# Mutations in a minibinder modelled against TssJ

The target was TssJ, a type VI secretion system lipoprotein from an unclassified Caballeronia.

Target sequence: MKNRFAHRAVCVVAAIAMCGCASTQRDMDVPYEITLHVADDANLGVTGKPSPILVGLYELKSTGAFEAASFPTLQDRAKDALGEDLVFTQQLIMQPGETRTLRRPGGALATQLGIVAGYRLIDKRLWKQTVALAPPKSTNLYKVWQFSPRTEKIAVEITRQSVTVTLDKR

Starting design: DDERERVAKSQFKFYRRLYLDLKRRLRRDDDDDDDDDEDSKLLKKVVKPFLKAQRKLEKNLDEADESWDAMDDLIYIYLKYKRRR

Computed backbone of the complex, before any changes:
């Protein structure tokens, strides 16, 4: 009984220590806001009708594997293909003419945001794009309560032919 | 063409998962006594065309307009359901 209690106390203290014994230096993520807009004439099918489009967001440590990956690979096997590069992924379905705003706290290790549009006639489309995220700001525990980063604003336009990205600095 | 086929299969597989998710959510949200939900009726109208489109894609791997139309119908119903939630 006493040995099991002592082992549990040691494990709990060790877990707390590993969480709380991080260095006094901390990287604070910079939040960002994504505004996605799908053009009224985006994602034409074989009949020439605009169609709902699958939009994938990928927070990445680096872009090499993402740039090399095909659409089916990113859609079906992103975690396997991107490995350690993939920090976070989310998928949306958007209608032509739709605007949607998403807010992210930032990726602790992510340096890039990958944006993928699932065009039905995907060949000859610029269906994937990346944009650099603001790097985490380095601070320490004595200064963390002063940390107040401005939210980065990212505008994404999904057109008939391409995904385009603009950073909106204020 | 082989690339377009792989892309189409990938997107259709995603829409199948979407259909199954919507079906599960509608089942969880229903009272067993009140099974006249408009969303459930709309979903039932899409089920048969969607399954037919899936079988066409698996069988001939042609660019079948009906397969894309069935995906559009499913997407329309899903987006209406999600908007109301």
């Amino acid at each position: 009984m006493k040995n099991r209690f002592a082992h549990r106390a040691v494990c709990v203290v060790a877990a707390i220590a590993m969480c709380g014994c991080a260095s006094t230096q901390r990287d604070m993520d910079v939040p960002y806001e994504i505004t996605l807009h799908v053009a009224d004439d985006a994602n034409l099918g074989v009949t020439g009708k605009p169609s709902p489009i699958l939009v994938g967001l990928y927070e990445l440590k680096s872009t090499g594997a993402f740039e090399a990956a095909s659409f089916p690979t990113l859609q079906d096997r992103a975690k396997d293909a991107l490995g350690e590069d993939l920090v976070f992924t989310q998928q949306l379905i958007m209608q032509p003419g739709e605007t949607r705003t998403l807010r992210r706290p930032g990726g602790a290790l992510a340096t890039q945001l990958g944006i993928v549009a699932g065009y039905r006639l995907i060949d000859k489309r610029l269906w994937k794009q990346t944009v650099a995220l603001a790097p985490p700001k380095s601070t320490n525990l004595y200064k963390v309560w002063q940390f107040s980063p401005r939210t980065e604003k990212i505008a994404v336009e999904i057109t008939r032919q391409s995904v385009t990205v603009t950073l909106d600095k204020r | 063409d082989d690339e377009r086929e792989r892309v189409a299969k990938s997107q259709f597989k995603f829409y199948r998962r979407l259909y199954l998710d919507l079906k599960r959510r509608l089942r969880r949200d229903d009272d067993d006594d009140d099974d006249d939900d408009e969303d459930s009726k709309l979903l039932k109208k899409v089920v048969k065309p969607f399954l037919k489109a899936q079988r066409k894609l698996e069988k001939n791997l042609d660019e079948a307009d009906e397969s894309w139309d069935a995906m559009d119908d499913l997407i329309y119903i899903y987006l209406k359901y999600k908007r109301r939630r």

The 85-residue binder met the target with its first and third helices. From helix 1, V7, S10 and Q11 gathered around the target's F71 and P72, while F14 and L18 reached the strand residue I93. From helix 3, I75 and L79 also leaned on I93, and W68 and D72 met the target's loop residue R120.

Every structure and binding verdict here came from prediction, not measurement. Each mutant was compared with its parent, the best design up to that point.

## Q to A at position 11, F to S at position 14

The binder's Q11 lay against target F71 and hydrogen-bonded to the backbone of G118 and Y119, while its F14 covered target L54 and I93. Shortening both was predicted to be damaging. The mutant could not be placed reliably, perhaps because it had lost both polar anchoring and nonpolar surface.

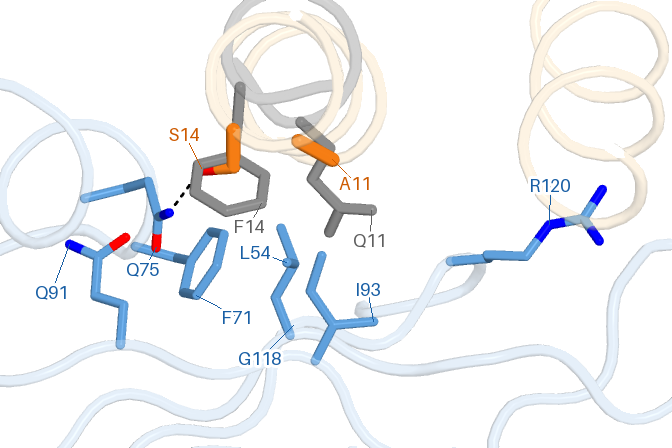
Q11A and F14S near target L54, F71, I93 and G118, with old side chains gray, new ones orange and target residues blue. In every panel, a dashed line is a polar contact in that particular model; the text counts only contacts that most of the models share.

## Y to L at position 15

The binder's Y15 only grazed target P52, L54, I93 and R120. Leucine was disfavored by the calculation, and no dependable complex emerged. Such light contacts did not explain the loss.

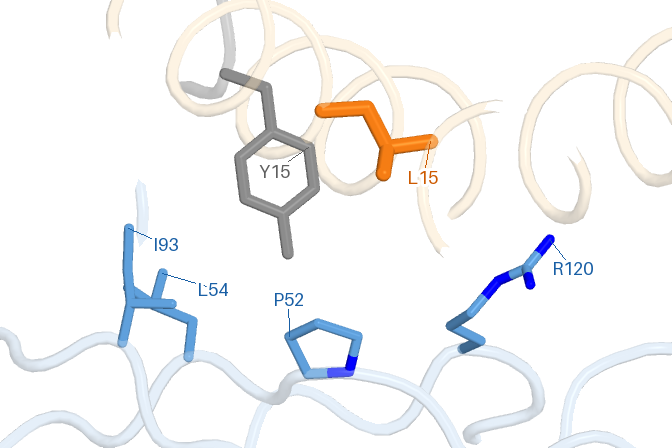
Y15L with target P52, L54, I93 and R120.

## V to A at position 7

The binder's V7 sat among target F71, P72 and I122. With alanine, predicted affinity rose, and this mutant became the parent.

A7 kept F71 and I122 but released P72. Binder E3 now touched target D123, although binder S10 lost its hydrogen bond to D76, and binder D1 and R4 approached like charges on D123 and K124. The smaller side chain may have let the start of helix 1 settle closer to the target loop.

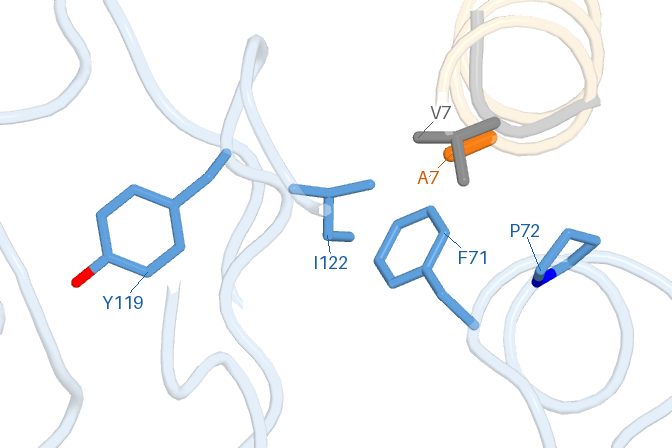
V7A among target F71, P72, Y119 and I122.

## I to M at position 75, L to Q at position 79

In the parent, binder I75 rested on target P52 and binder L79 on target Q95. Predicted affinity fell with the double mutation.

M75 touched I93 instead, Q79 hydrogen-bonded to Q95 and the I93 backbone, and binder D69 gained a salt bridge to target K49. Polar groups must shed water to pair, so these bonds may not have repaid the lost nonpolar packing.

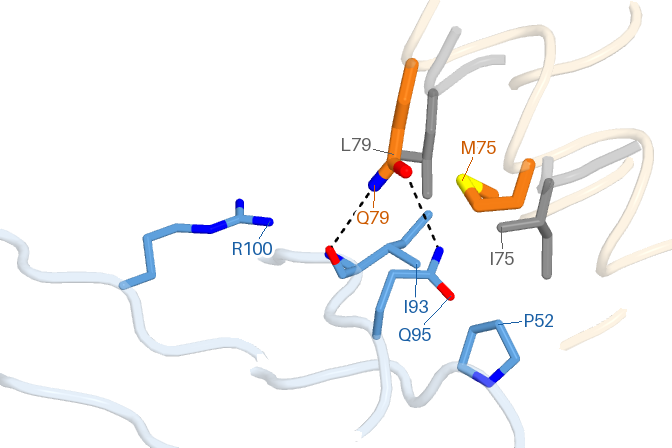
I75M and L79Q beside target P52, I93, Q95 and R100.

## S to T at position 10, D to L at position 65

The binder's S10 contacted target P72 and Q75, and its D65 touched target V46. The calculation strongly disfavored this pair and found no convincing binding mode. A branched threonine might have crowded the target helix, or leucine might have suited the V46 loop poorly; the two effects could not be separated.

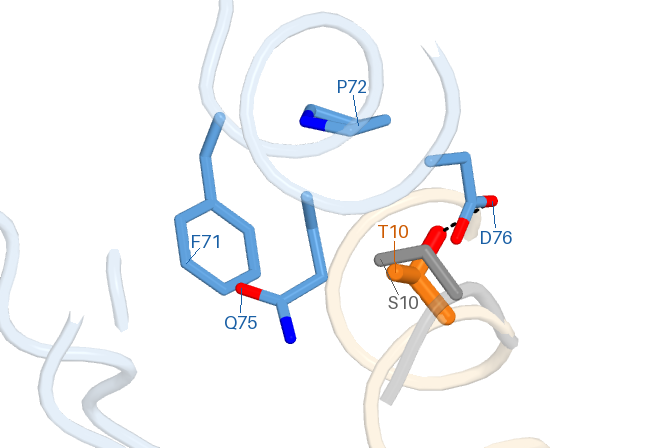
S10T beside target F71, P72, Q75 and D76.

## A to S at position 7, Y to L at position 78

The binder's A7 lay against target F71 and I122, whereas its Y78 just brushed target I93. Together the mutations were predicted to be advantageous, and both were carried forward.

S7 kept alanine's partners, and L78 made no lasting target contact. Binder S10 regained its hydrogen bond to target D76, binder E3 reached I122, and binder Y76 touched P52. A subtle reseating may have helped, but neither mutation could be credited alone.

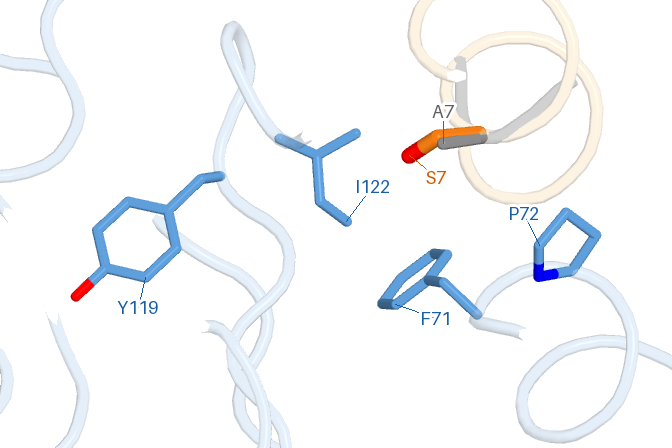
A7S with target F71, P72, Y119 and I122.

## L to V at position 18, K to R at position 48, D to E at position 65

Binder L18 was by now only skimming target I93, binder K48 in helix 2 had no regular target partner, and binder D65 touched target V46. The triple mutant was favored by the calculation and became the parent.

E65 kept the V46 contact and added a hydrogen bond to its backbone. V18 and R48 stayed clear of the target, and binder Y76 left P52. Glutamate's longer reach offered a plausible explanation, though it was not tested alone.

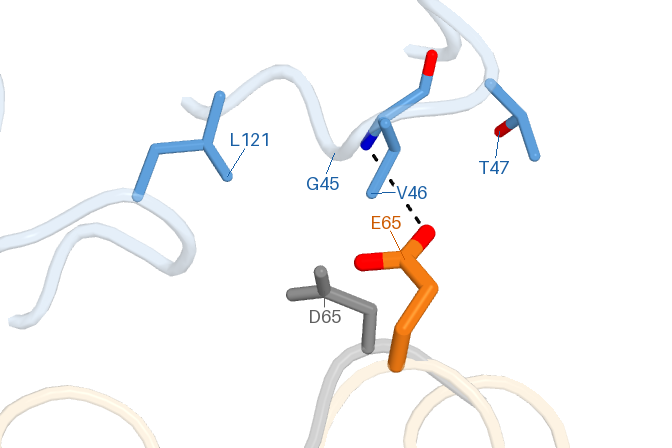
D65E near target G45, V46, T47 and L121.

## L to I at position 42, K to R at position 45

Neither L42 nor K45, both in the binder's second helix, touched the target consistently. The pair was predicted to be damaging. The new side chains also stayed off the interface, and binder L79 gained contact with target P52, leaving the decline unexplained by the contacts.

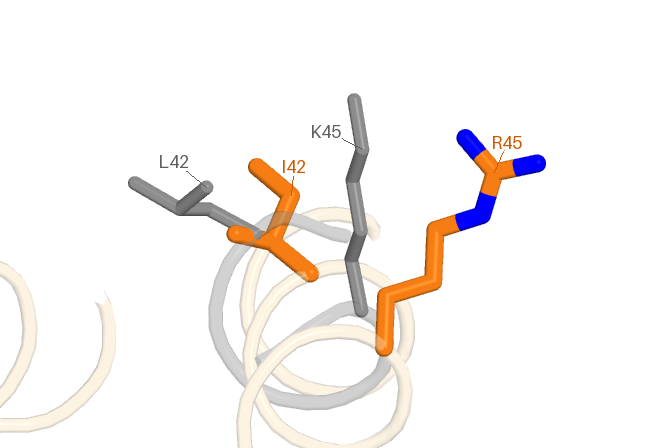
L42I and K45R, with no target residue close enough to draw.

## R to Y at position 4, K to E at position 82

The binder's R4 touched target L121 and formed a salt bridge with D123, but lay near the positive K124. Binder K82 similarly faced target R100. The mutations were predicted to be tolerated, and the parent was retained.

Y4 lay against target R120 and L121, while E82 formed a salt bridge with R100. Relieving two like-charge pairings brought no net gain, possibly because water weakens such interactions at an interface's edge.

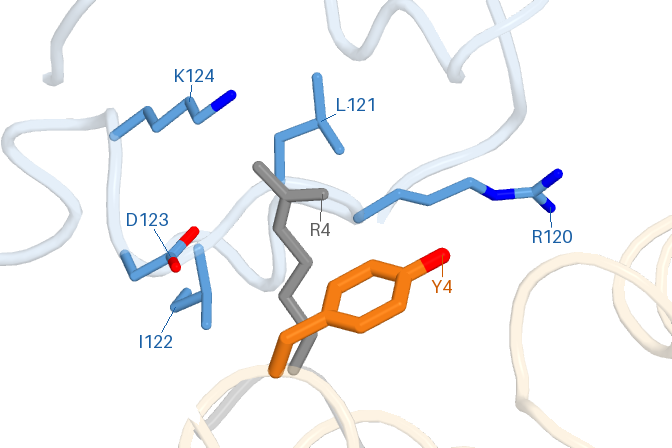
R4Y along the target loop from R120 to K124.

## R to Y at position 4, K to R at position 13

Binder R4 paired with target D123, and binder K13 with target D76. Predicted affinity stayed about level in this mutant, which was not adopted.

Y4 again met target R120 and L121, and R13 preserved the D76 salt bridge. Binder E3 lost D123, and binder S10 lost its D76 hydrogen bond, suggesting that neither contact was indispensable.

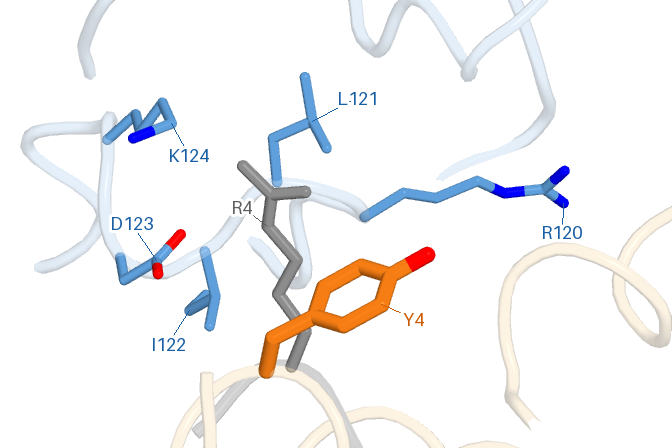
R4Y beside target R120, L121, I122, D123 and K124.

## L to F at position 79

The binder's L79 rested on target I93 and Q95. With phenylalanine, predicted affinity fell sharply. F79 touched the same two residues, so the partners alone gave no explanation. The larger, rigid ring may have fitted poorly against the target's surface.

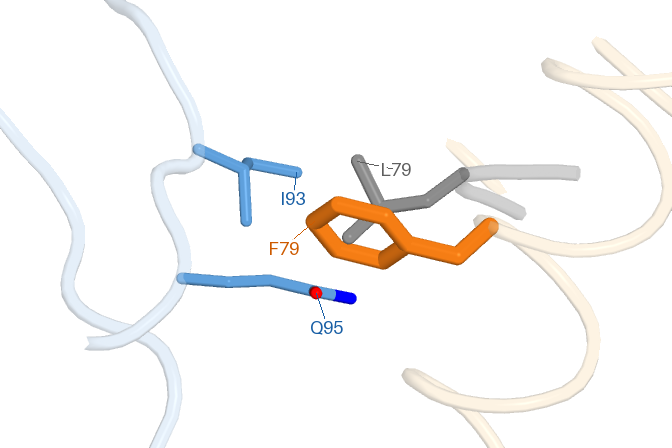
L79F against target I93 and Q95.

## K to R at position 13, I to V at position 77

Binder K13 formed a salt bridge with target D76, while binder I77 had no stable target contact. The calculation rated this mutant about equal to the parent, which stayed in place.

R13 maintained the bridge and V77 remained off the target. Binder E3 slipped from target I122 and D123, and R4 packed less against D123. Either positive side chain appeared adequate opposite D76.

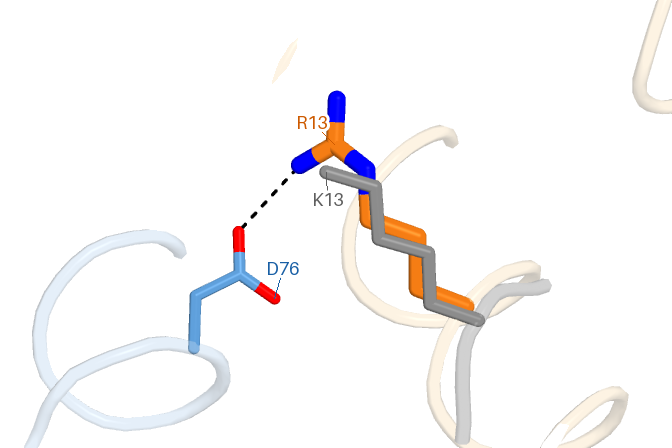
K13R opposite target D76.

## Q to I at position 11, D to L at position 72

The binder's Q11 lay against target L54 and F71 and hydrogen-bonded to the G118 backbone. Binder D72 formed a salt bridge with target R120. These replacements were predicted to be severely damaging, leaving the binder without a credible position. Neither new side chain could supply the original polar interaction, and either loss might have been responsible.

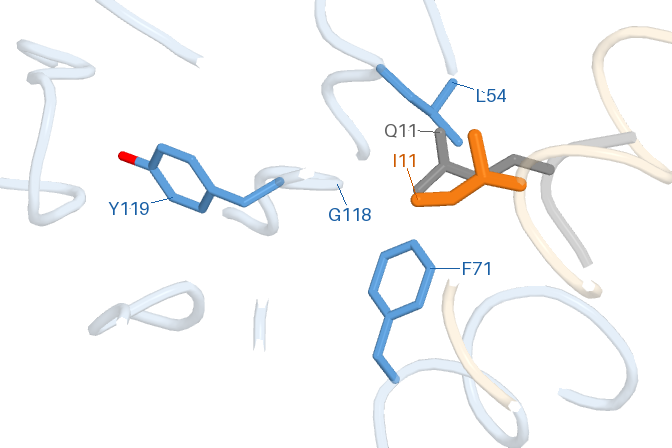
Q11I near target L54, F71, G118 and Y119.

## W to E at position 68

The binder's W68 lay against target R120, whose flat, charged end can interact well with an aromatic ring. Glutamate was heavily disfavored by the calculation.

E68 formed no salt bridge with R120. It instead contacted target G45, V46 and T47, hydrogen-bonding to the latter two. Binder E65 also reached T47, and binder D69 paired with target K49. These additions apparently could not replace tryptophan's broad surface.

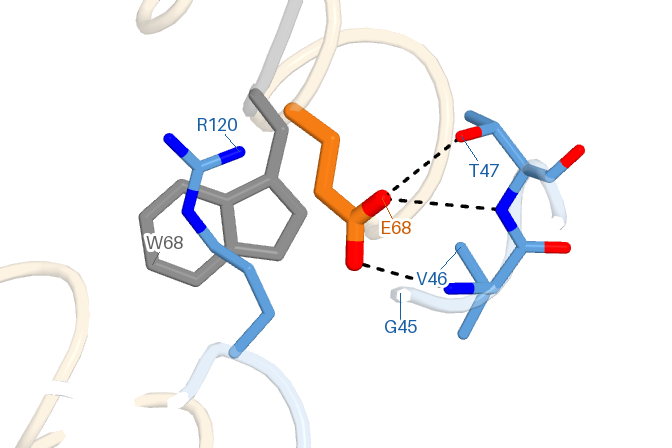
W68E with target G45, V46, T47 and R120.

## K to L at position 13, Y to F at position 15

Binder K13 paired with target D76, and binder Y15 now rested on target L54 and I93. Predicted affinity fell steeply, and the mutant's placement was uncertain. Losing the salt bridge or the tyrosine hydroxyl could have mattered. Both replacements tried at position 15 lacked that hydroxyl, but its role was not isolated.

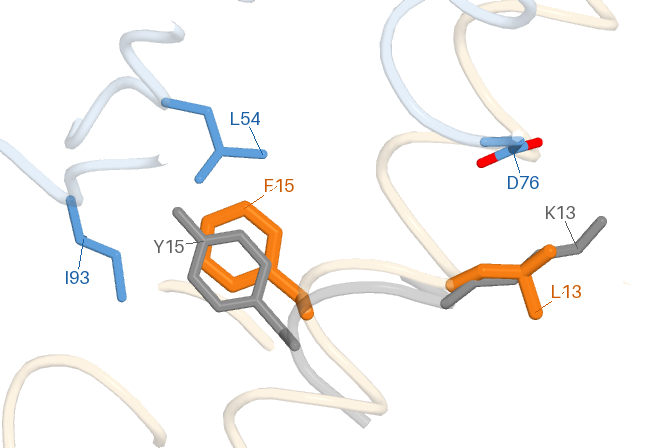
K13L and Y15F laid onto the parent's pose, with target L54, D76 and I93.

## F to L at position 14

The binder's F14 spanned the target strand residues L54, Q91 and I93. Leucine was predicted to be highly damaging, and no trustworthy arrangement was found. Hydrophobicity alone seemed insufficient: this patch probably needed the ring's breadth, consistent with the earlier mutant containing serine here.

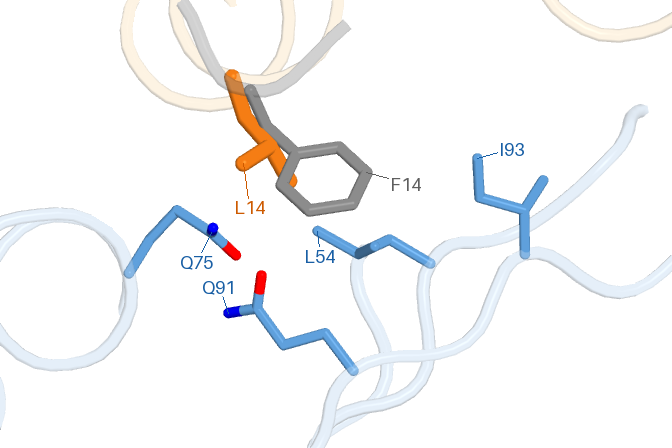
F14L near target L54, Q75, Q91 and I93.

## The resulting design

The best design was the parent established by the mutations at positions 18, 48 and 65. It differed from the start by V to S at position 7, L to V at 18, K to R at 48, D to E at 65 and Y to L at 78. Its predicted binding was far better, with a confidently modelled interface.

Final sequence: DDERERSAKSQFKFYRRVYLDLKRRLRRDDDDDDDDDEDSKLLKKVVRPFLKAQRKLEKNLDEAEESWDAMDDLIYILLKYKRRR

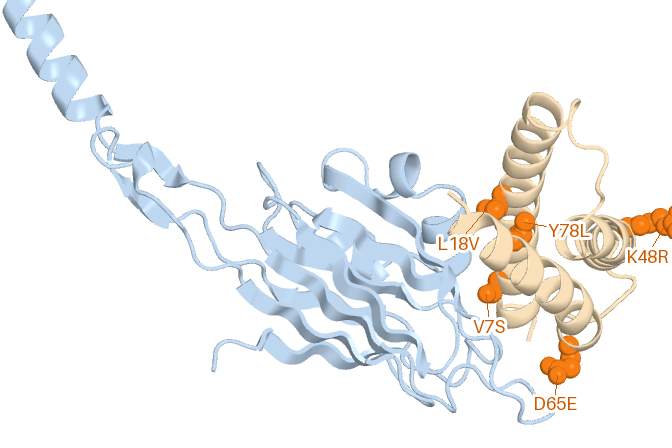
The final complex, with the target pale blue, the binder pale orange and side chains that differ from the start as orange spheres.

## What the predictions favored against TssJ

Single mutations gave the clearest guidance. The predictions favored binder F14 and Y15 over the target's L54 and I93, tryptophan at binder position 68 against target R120, and leucine over phenylalanine at binder position 79. A small residue suited binder position 7, beside target F71 and I122.

Combined mutations gave more tentative support for binder Q11 at the target's G118 backbone, S10 and a positive residue at 13 near target D76, E65 at V46, D72 opposite R120, and I75 on P52. Binder positions 4 and 82 appeared permissive.

The calculations argued against shrinking the three aromatic anchors, replacing the polar partners with hydrophobic residues, or giving up established packing for additional hydrogen bonds.